Interviewer: The target is protein S100-A10, and the binder is an antibody Fv.

Target sequence: MPSQLEHAMETLMFTFHKYAGDKEHLAKEDLRALMDKEFPGFLENQRDPNALDRILRDVEQSRDGRVGFQGFFSLVAGLTIACN

Starting design: VH: EVQLVESGGGVVQPGGSLRLSCVASGFTVKDYGMNWVRQAPGKGLEWVAFVRSDGNRKYYAESVRGRFTISRDDSKNTVFLQMDSLRPEDTAIYYCAKTKHKGSTFPFSFKAEHWGQGTLVTVSS VL: QSALTQPASVSGSPGQSITISCTGTSSIIENKLGVSWYRQHPGEAPKAIIFDNSKRPSGISNRFSGSKFGNTASLTISGLQAEDEADYYCAALESPSNVLFGGGTKVTVL

Predicted complex (target, then binder):
Amino acid sequence: MPSQLEHAMETLMFTFHKYAGDKEHLAKEDLRALMDKEFPGFLENQRDPNALDRILRDVEQSRDGRVGFQGFFSLVAGLTIACN
Amino acid sequence: EVQLVESGGGVVQPGGSLRLSCVASGFTVKDYGMNWVRQAPGKGLEWVAFVRSDGNRKYYAESVRGRFTISRDDSKNTVFLQMDSLRPEDTAIYYCAKTKHKGSTFPFSFKAEHWGQGTLVTVSS
Amino acid sequence: QSALTQPASVSGSPGQSITISCTGTSSIIENKLGVSWYRQHPGEAPKAIIFDNSKRPSGISNRFSGSKFGNTASLTISGLQAEDEADYYCAALESPSNVLFGGGTKVTVL
């Protein structure tokens, strides 16, 4: 039976694939959908129309506008740290 | 030709146990995630369990969690469902189903490409 | 009772087109995990007819097409034929531990 931490890790992986699909990366529009659904209000509260582009730049791996699981995990880690 | 053949069904009393087998041919079970799906008489389909291709993660419907155990024996190209503490509501045809995609990617995609013929489990007193 | 709602039955005449709906929540349908569709003739095992909302497996007639809009996935059968008479189920993921099937739709060819 998985621990609560293991379950949380499975939830993160599931959430990523919910928005990335079989292509296994998030494009900008996938990242927007993820942010709007999983962190409602967050982008609006940044008071910056370019907030999504800044986030994308911070988490993309190869400057190709694509966010793999590692970049997604970094985003979640950054948000978690900010809330701690 | 891909085939899945389920066996091990039968009639048991409530509280009893059964072990179902799903023998695969025409593909290597090791490479694929595998599902069990059941269908009560006259009812729709209900997902039961899934095991990843690497065998390290297993997933169960809430209705069977703690009572059923999915497993694989890749050397025999076979998947099993151990069913314990059986209840009358577990009465169903049990199908084994092969996932569409190979690999080590996260298995949270229900794409049952090939299905077996099913094996009947009847739980009655 | 199912979190994916399908009509209990749909009927059509030979040659017509019919559409089967599968409605869920945005967390179940509006995502990239995809909806799949399965056909089951009486007394037989289910057979996959659509993956990923709209992709047909090898050997499935192009008379079958799938689409998705909002919280609803749809299966359309064009050029309805007698062999299309069967039960049809949609499936989608809610969580790693919760693969959902719709309640099924009986298609009758008049």
């Amino acid at each position: 039976m998985p621990s609560q931490l293991e379950h949380a890790m499975e939830t993160l992986m599931f959430t990523f694939h919910k928005y990335a699909g079989d292509k296994e990366h998030l494009a900008k529009e996938d990242l927007r959908a993820l942010m709007d659904k999983e962190f409602p209000g967050f982008l609006e509260n940044q008071r910056d129309p370019n907030a999504l582009d800044r986030i994308l730049r911070d988490v993309e791996q190869s400057r190709d506008g694509r966010v793999g699981f590692q970049g997604f995990f970094s985003l979640v880690a950054g948000l978690t740290i900010a809330c701690n | 030709e891909v085939q899945l053949v389920e066996s091990g069904g039968g009639v048991v009393q409530p509280g009893g146990s059964l072990r179902l087998s799903c023998v695969a041919s025409g593909f290597t079970v090791k490479d694929y995630g595998m599902n069990w799906v059941r269908q009560a008489p006259g009812k729709g389909l209900e997902w039961v369990a899934f095991v990843r291709s690497d065998g390290n993660r297993k997933y169960y419907a809430e209705s069977v969690r703690g009572r059923f155990t999915i497993s694989r024996d890749d050397s025999k190209n076979t998947v099993f469902l151990q069913m314990d503490s059986l209840r009358p509501e577990d009465t169903a045809i049990y199908y084994c189903a092969k996932t569409k995609h190979k690999g080590s990617t996260f298995p949270f995609s229900f794409k049952a490409e090939h299905w077996g013929q099913g094996t009947l489990v009847t739980v009655s007193s | 009772q199912s979190a994916l709602t399908q009509p209990a039955s749909v009927s059509g005449s030979p040659g017509q087109s019919i559409t089967i709906s599968c409605t869920g929540t945005s967390s179940i349908i509006e995502n990239k995990l995809g909806v799949s569709w399965y056909r089951q003739h009486p007394g037989e095992a289910p057979k996959a007819i659509i993956f990923d909302n709209s992709k047909r497996p090898s050997g499935i007639s192009n008379r079958f097409s799938g689409s998705k809009f909002g919280n609803t996935a749809s299966l359309t059968i064009s050029g309805l034929q007698a062999e299309d008479e069967a039960d049809y189920y949609c499936a989608a993921l809610e969580s790693p531990s919760n693969v959902l099937f719709g309640g099924g739709t009986k298609v009758t060819v008049l």

How does this design sit on the target?

Designer: The model cannot place it reliably. All structures and binding effects here are computed, not measured in a laboratory. Numbering runs sequentially along each chain, and binder residues are marked VH or VL.

Interviewer: What do VH K30S in CDR-H1 and VH A112R in CDR-H3 do?

Designer: Neither original residue has a known partner. Predicted affinity decreases, and the placement stays too uncertain to explain why. The starting design remains the incumbent, the best so far, on which each variant is built.

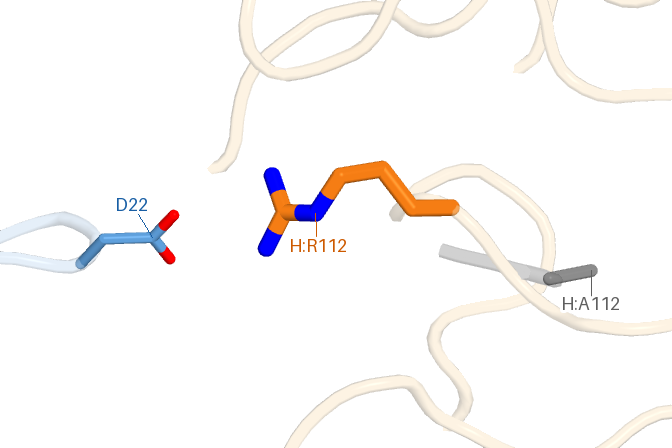
VH A112R near target D22, with the old binder overlaid on the new pose, the old side chain gray, the new orange and target residues blue. In every panel, a dashed line is a polar contact in that particular model; the text counts only contacts that most of the models share.

Interviewer: And VH F106L, in CDR-H3?

Designer: The phenylalanine's contacts are likewise unknown. Predicted affinity is essentially unchanged, so the edit is not kept. The smaller leucine finds no consistent partner on the target.

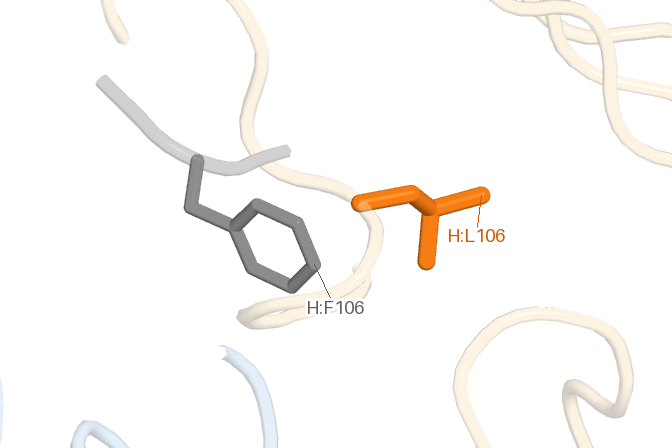
VH F106L, with the old binder overlaid on the new pose and no target residue close enough to draw.

Interviewer: What about VL N31D and L33G in CDR-L1, with VL E94Y in CDR-L3?

Designer: Again there are no reliable contacts to start from. By the model, this variant is less likely to bind. Its position is unresolved too, leaving no structural explanation.

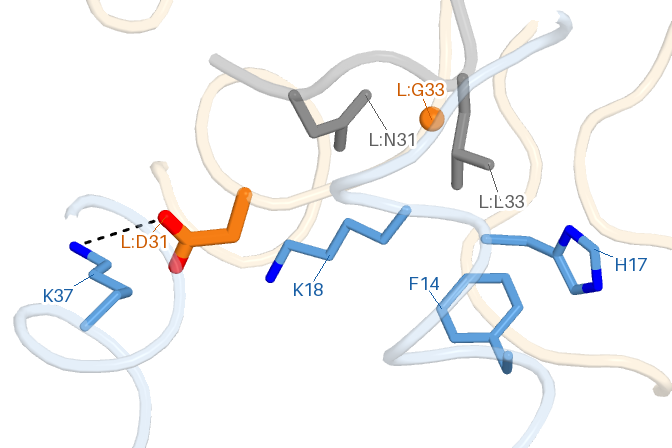
VL L33G and N31D, with target F14, H17, K18 and K37.

Interviewer: Back in CDR-H3, VH F108Y adds a hydroxyl and VH S109K a positive charge, at positions with no established contacts. What happens?

Designer: Predicted affinity increases, and this becomes the incumbent. The binder now has a defined pose: VH Y108 lies against target M13, F14 and H17 on a helix, while VH K109 forms a salt bridge with target D22 in the adjoining loop. An aromatic anchor beside a charge pair plausibly fixes the orientation, though neither edit can be credited alone.

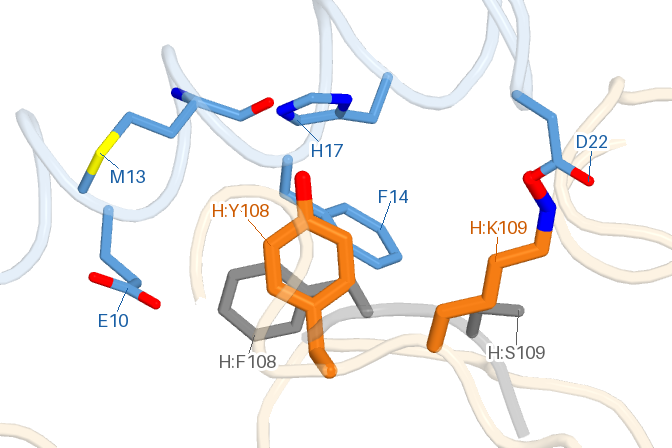
VH F108Y and S109K, with target E10, M13, F14, H17 and D22.

Interviewer: Suppose VH F106L returns, together with VH R57D in CDR-H2.

Designer: In the incumbent, VH F106 rests on target H17 and VH R57 forms a salt bridge with target E10. Predicted affinity falls, and the pose becomes uncertain. Since leucine made little difference earlier, I suspect the aspartate, which would face another acid.

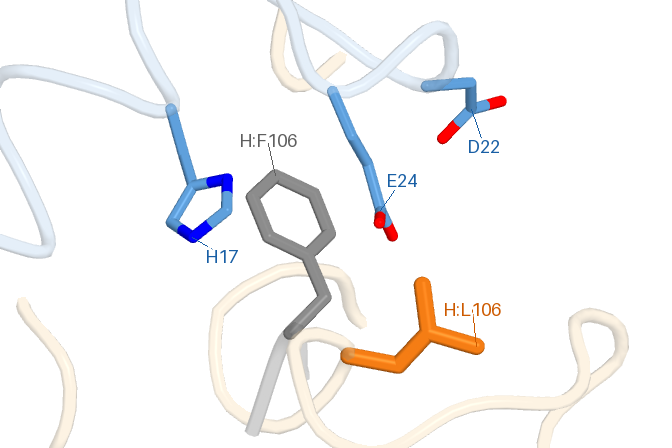
VH F106L, with target H17, D22 and E24.

Interviewer: What if VH F106R alone replaces that ring against target H17?

Designer: Predicted affinity increases greatly, giving a new incumbent. VH R106 lies against target D22 and forms a salt bridge with it, while VH K111 loses its own bridge there. VH P107 gains contact with target H17, and VL K32 with target G21. A long, positive side chain probably suits this acidic spot better than phenylalanine or leucine.

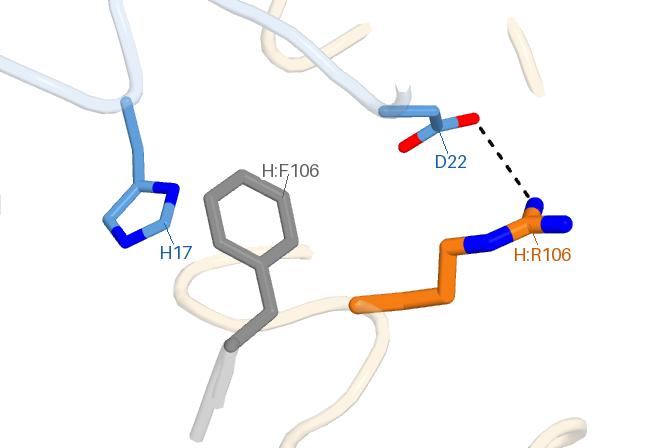
VH F106R, with target H17 and D22.

Interviewer: How about VH T105I with VL K32L and L93I?

Designer: VH T105 grazes target E24, and VL L93 sits against target F14. VL K32 makes a backbone-to-backbone hydrogen bond with target K18, touches target G21 and forms a salt bridge with target D30, although the target's positive K23 is close. The variant is far less likely to bind, by the model, and has no dependable pose. Losing the lysine's salt bridge is one plausible cause.

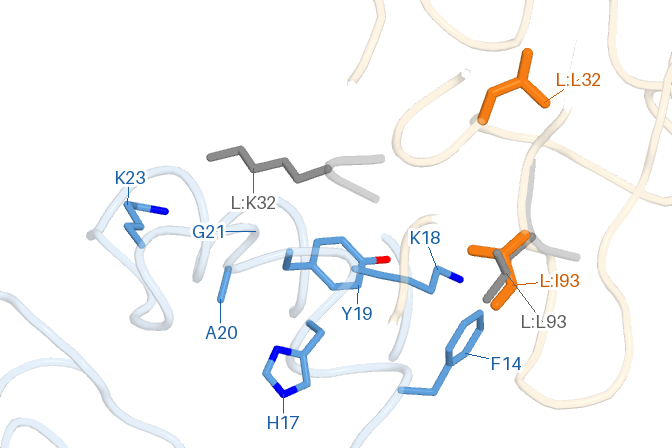
VL K32L and L93I overlaid on the earlier pose, with target F14, K18, G21 and K23 among the residues drawn.

Interviewer: And VH T105G with VL N31T and L93Y?

Designer: VL N31 leans on target K18, while the other two meet target E24 and F14 as just described. Predicted affinity rises, and all three edits carry forward. Each new residue keeps its predecessor's partner, and VH K109 now also nestles against target D22. Tyrosine may offer target F14 a better aromatic surface, or glycine may let CDR-H3 adjust, but the effects cannot be separated.

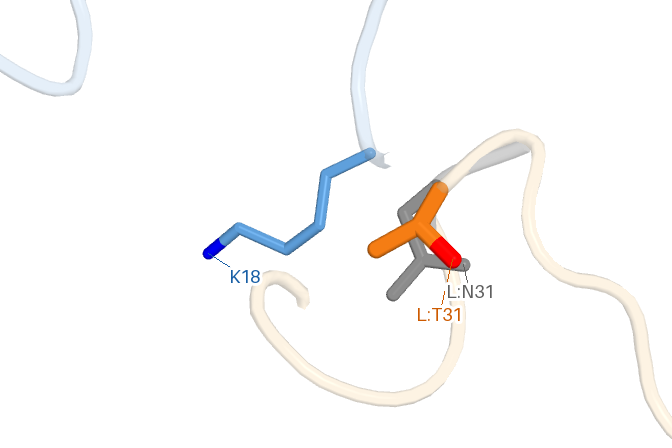
VL N31T, with target K18.

Interviewer: What follows from VL L33S and Y93R?

Designer: VL L33 covers target F14, H17 and K18, and VL Y93 also meets target F14. Predicted affinity drops steeply, and the model no longer settles on a placement. A small polar residue and a charged one probably make poor surroundings for that hydrophobic ring.

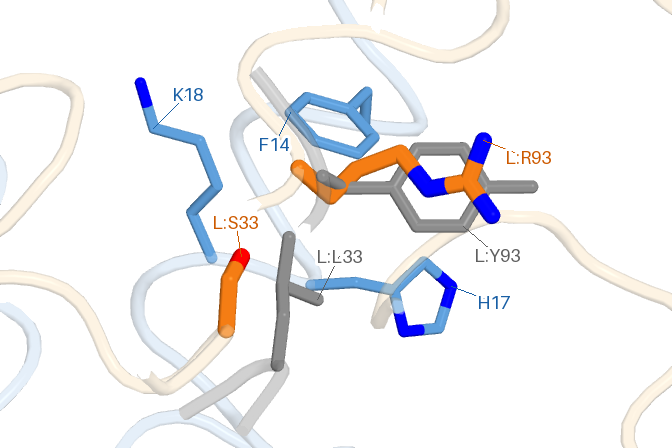
VL L33S and Y93R, with target F14, H17 and K18.

Interviewer: Take VH P107L with VL T31R and L33M.

Designer: VH P107 touches target H17, VL T31 touches target K18, and VL L33 spans both along with target F14. Binding becomes much less likely, by the model, with no trustworthy pose. Removing proline may loosen CDR-H3, and arginine may repel target K18. Methionine's share is unknown.

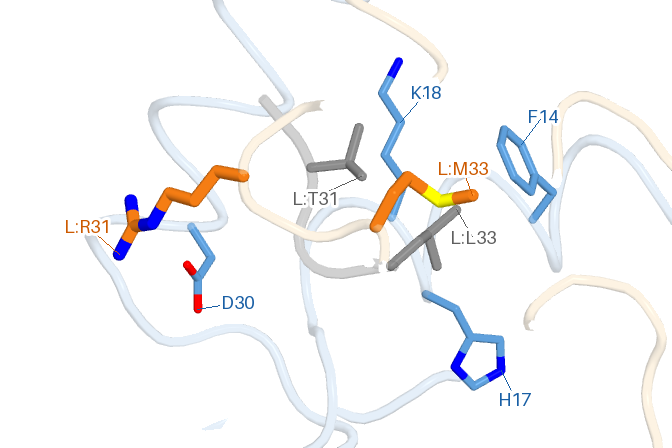
VL L33M and T31R, with target F14, H17, K18 and D30.

Interviewer: What does VL S97D do in CDR-L3?

Designer: The serine has no persistent target contact. Predicted affinity holds about level, and the incumbent stays. The aspartate only brushes target H7, suggesting that it lies at the rim of the interface.

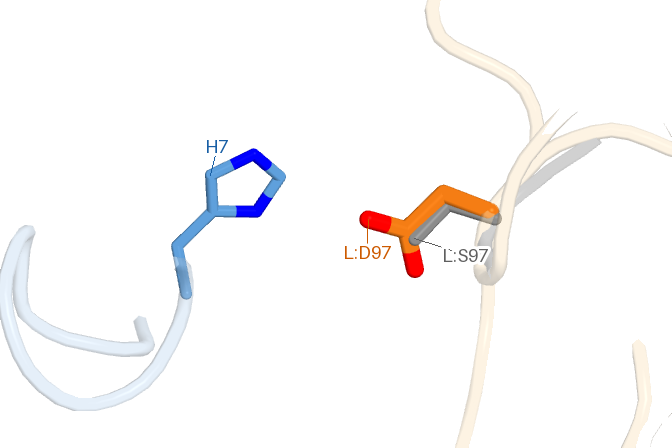
VL S97D, with target H7.

Interviewer: And VH P107I with VH K109E?

Designer: The proline rests on target H17, and the lysine pairs with target D22. There is a large decrease in predicted affinity, and the pose is unresolved. Glutamate would turn attraction to that aspartate into repulsion, though losing the proline may also matter.

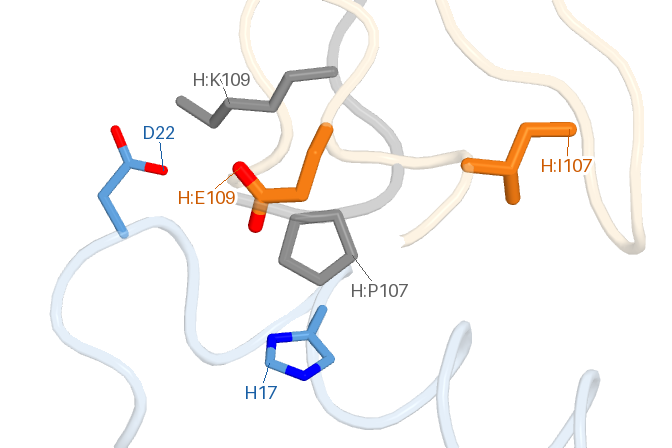
VH K109E and P107I, with target H17 and D22.

Interviewer: What happens with VH Y59R, in CDR-H2, and VH Y108I?

Designer: Both tyrosines lie against target E10 and hydrogen-bond to it, and VH Y108 also covers target M13, F14 and H17. The model finds this variant far less likely to bind and cannot position it reliably. Arginine could in principle pair with the glutamate, but that apparently does not make up for losing both rings.

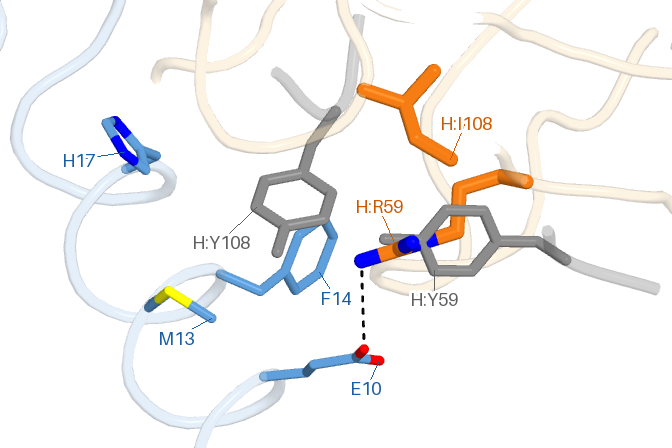
VH Y108I and Y59R, with target E10, M13, F14 and H17.

Interviewer: How does VH P107Q with VL L33F fare?

Designer: Both original residues touch target H17, with the leucine also reaching target F14 and K18. Predicted affinity decreases sharply. VL F33 keeps those partners, but VH Q107 only skims the histidine. Elsewhere, VH R106 gains a salt bridge with target E24, and VL K32 gains packing against target K18 and Y19. The contacts do not readily explain so large a loss, although a looser loop or a crowded ring might.

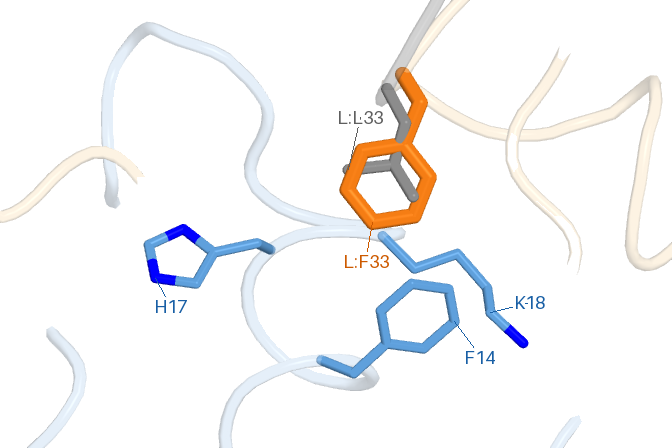
VL L33F, with target F14, H17 and K18.

Interviewer: What about VH Y108N and VL S95K?

Designer: VH Y108 stretches across target E10, M13, F14 and H17, whereas VL S95 scarcely reaches target F14. Predicted affinity is much lower, and no clear pose emerges. Asparagine is probably too small and polar to cover that helix face, and the added lysine may fit poorly too.

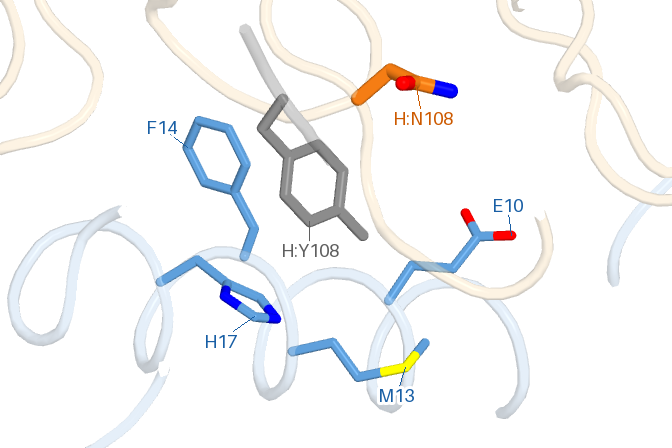
VH Y108N, with target E10, M13, F14 and H17.

Interviewer: Consider VH Y59W with VL S27G and Y93F.

Designer: VH Y59 hydrogen-bonds to target E10, VL S27 lightly touches target K18, and VL Y93 meets target F14. By the model, binding is far less likely. Both VL replacements keep their contacts, but VH W59 has no lasting hold on the target, and VH K109 loses its packing against target D22. The missing hydrogen bond is a reasonable suspect, though it is not tested alone.

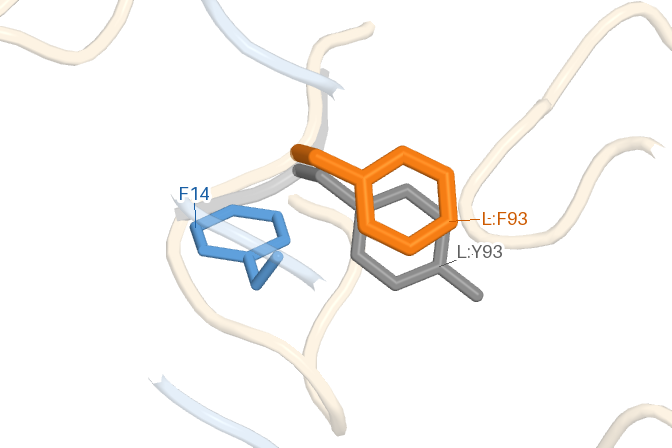
VL Y93F, with target F14.

Interviewer: And VH K109D with VL K32S and L33W?

Designer: The lysines pair with target D22 and D30, respectively, and the leucine sits among target F14, H17 and K18. Predicted affinity falls a long way, leaving the placement uncertain. Neither salt bridge could survive these edits, and tryptophan may be too bulky for the leucine's space.

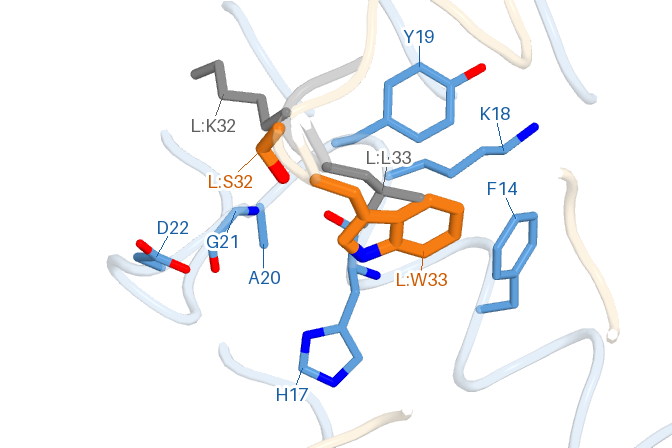
VL K32S and L33W overlaid on the earlier pose, with target F14, H17, K18, G21 and D22 among the residues drawn.

Interviewer: What do VH Y59L and VL L33V give?

Designer: They replace the tyrosine at target E10 and the leucine over target F14, H17 and K18. Predicted affinity decreases greatly, without a reliable pose. A leucine side chain cannot hydrogen-bond to the glutamate, and valine may be too short to fill the other site.

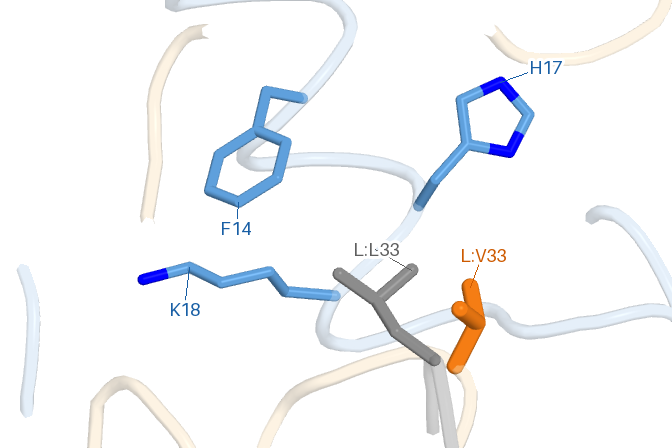
VL L33V overlaid on the earlier pose, with target F14, H17 and K18.

Interviewer: Which design is best overall?

Designer: The incumbent carrying VH T105G, F106R, F108Y and S109K, with VL N31T and L93Y. Its predicted affinity is far above the starting design's, and its interface is modelled with moderate confidence.

Final design: VH: EVQLVESGGGVVQPGGSLRLSCVASGFTVKDYGMNWVRQAPGKGLEWVAFVRSDGNRKYYAESVRGRFTISRDDSKNTVFLQMDSLRPEDTAIYYCAKTKHKGSGRPYKFKAEHWGQGTLVTVSS VL: QSALTQPASVSGSPGQSITISCTGTSSIIETKLGVSWYRQHPGEAPKAIIFDNSKRPSGISNRFSGSKFGNTASLTISGLQAEDEADYYCAAYESPSNVLFGGGTKVTVL

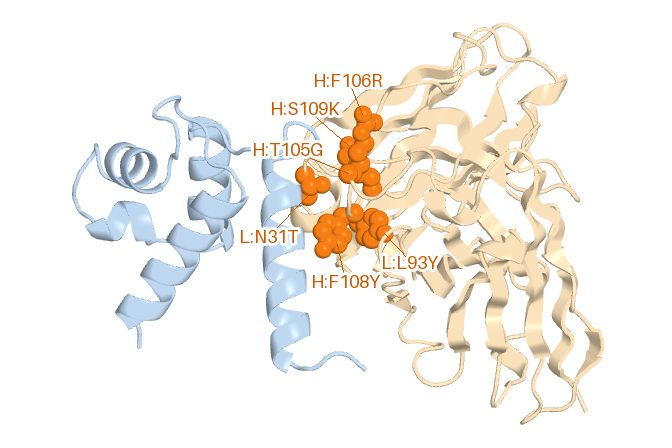
The whole final complex, with the target pale blue, the binder pale orange and side chains that differ from the start as orange spheres.

Interviewer: So what does this target want from a binder?

Designer: The predictions favor a hydrophobic and aromatic center over target M13, F14 and H17. That means tyrosines at VH 108 and VL 93, leucine at VL 33, and prolines at VH 107 and VL 96. Target E10 takes hydrogen bonds from VH Y59 and Y108, and VL T31 rests against target K18.

Around that center they favor complementary charges: VH R57 for target E10, VH K109 for target D22, VL K32 for target D30, and VL E30 for target K37. Arginine at VH 106 is the only edit that raises predicted affinity on its own, although its bridge to target D22 is not among the final design's contacts.

The predictions argue against placing acids opposite target E10 or D22, removing the VL 32 lysine, replacing VH Y59, P107 or Y108, and changing the size or shape of VL L33. Those warnings come from combined edits, so each position's share remains uncertain.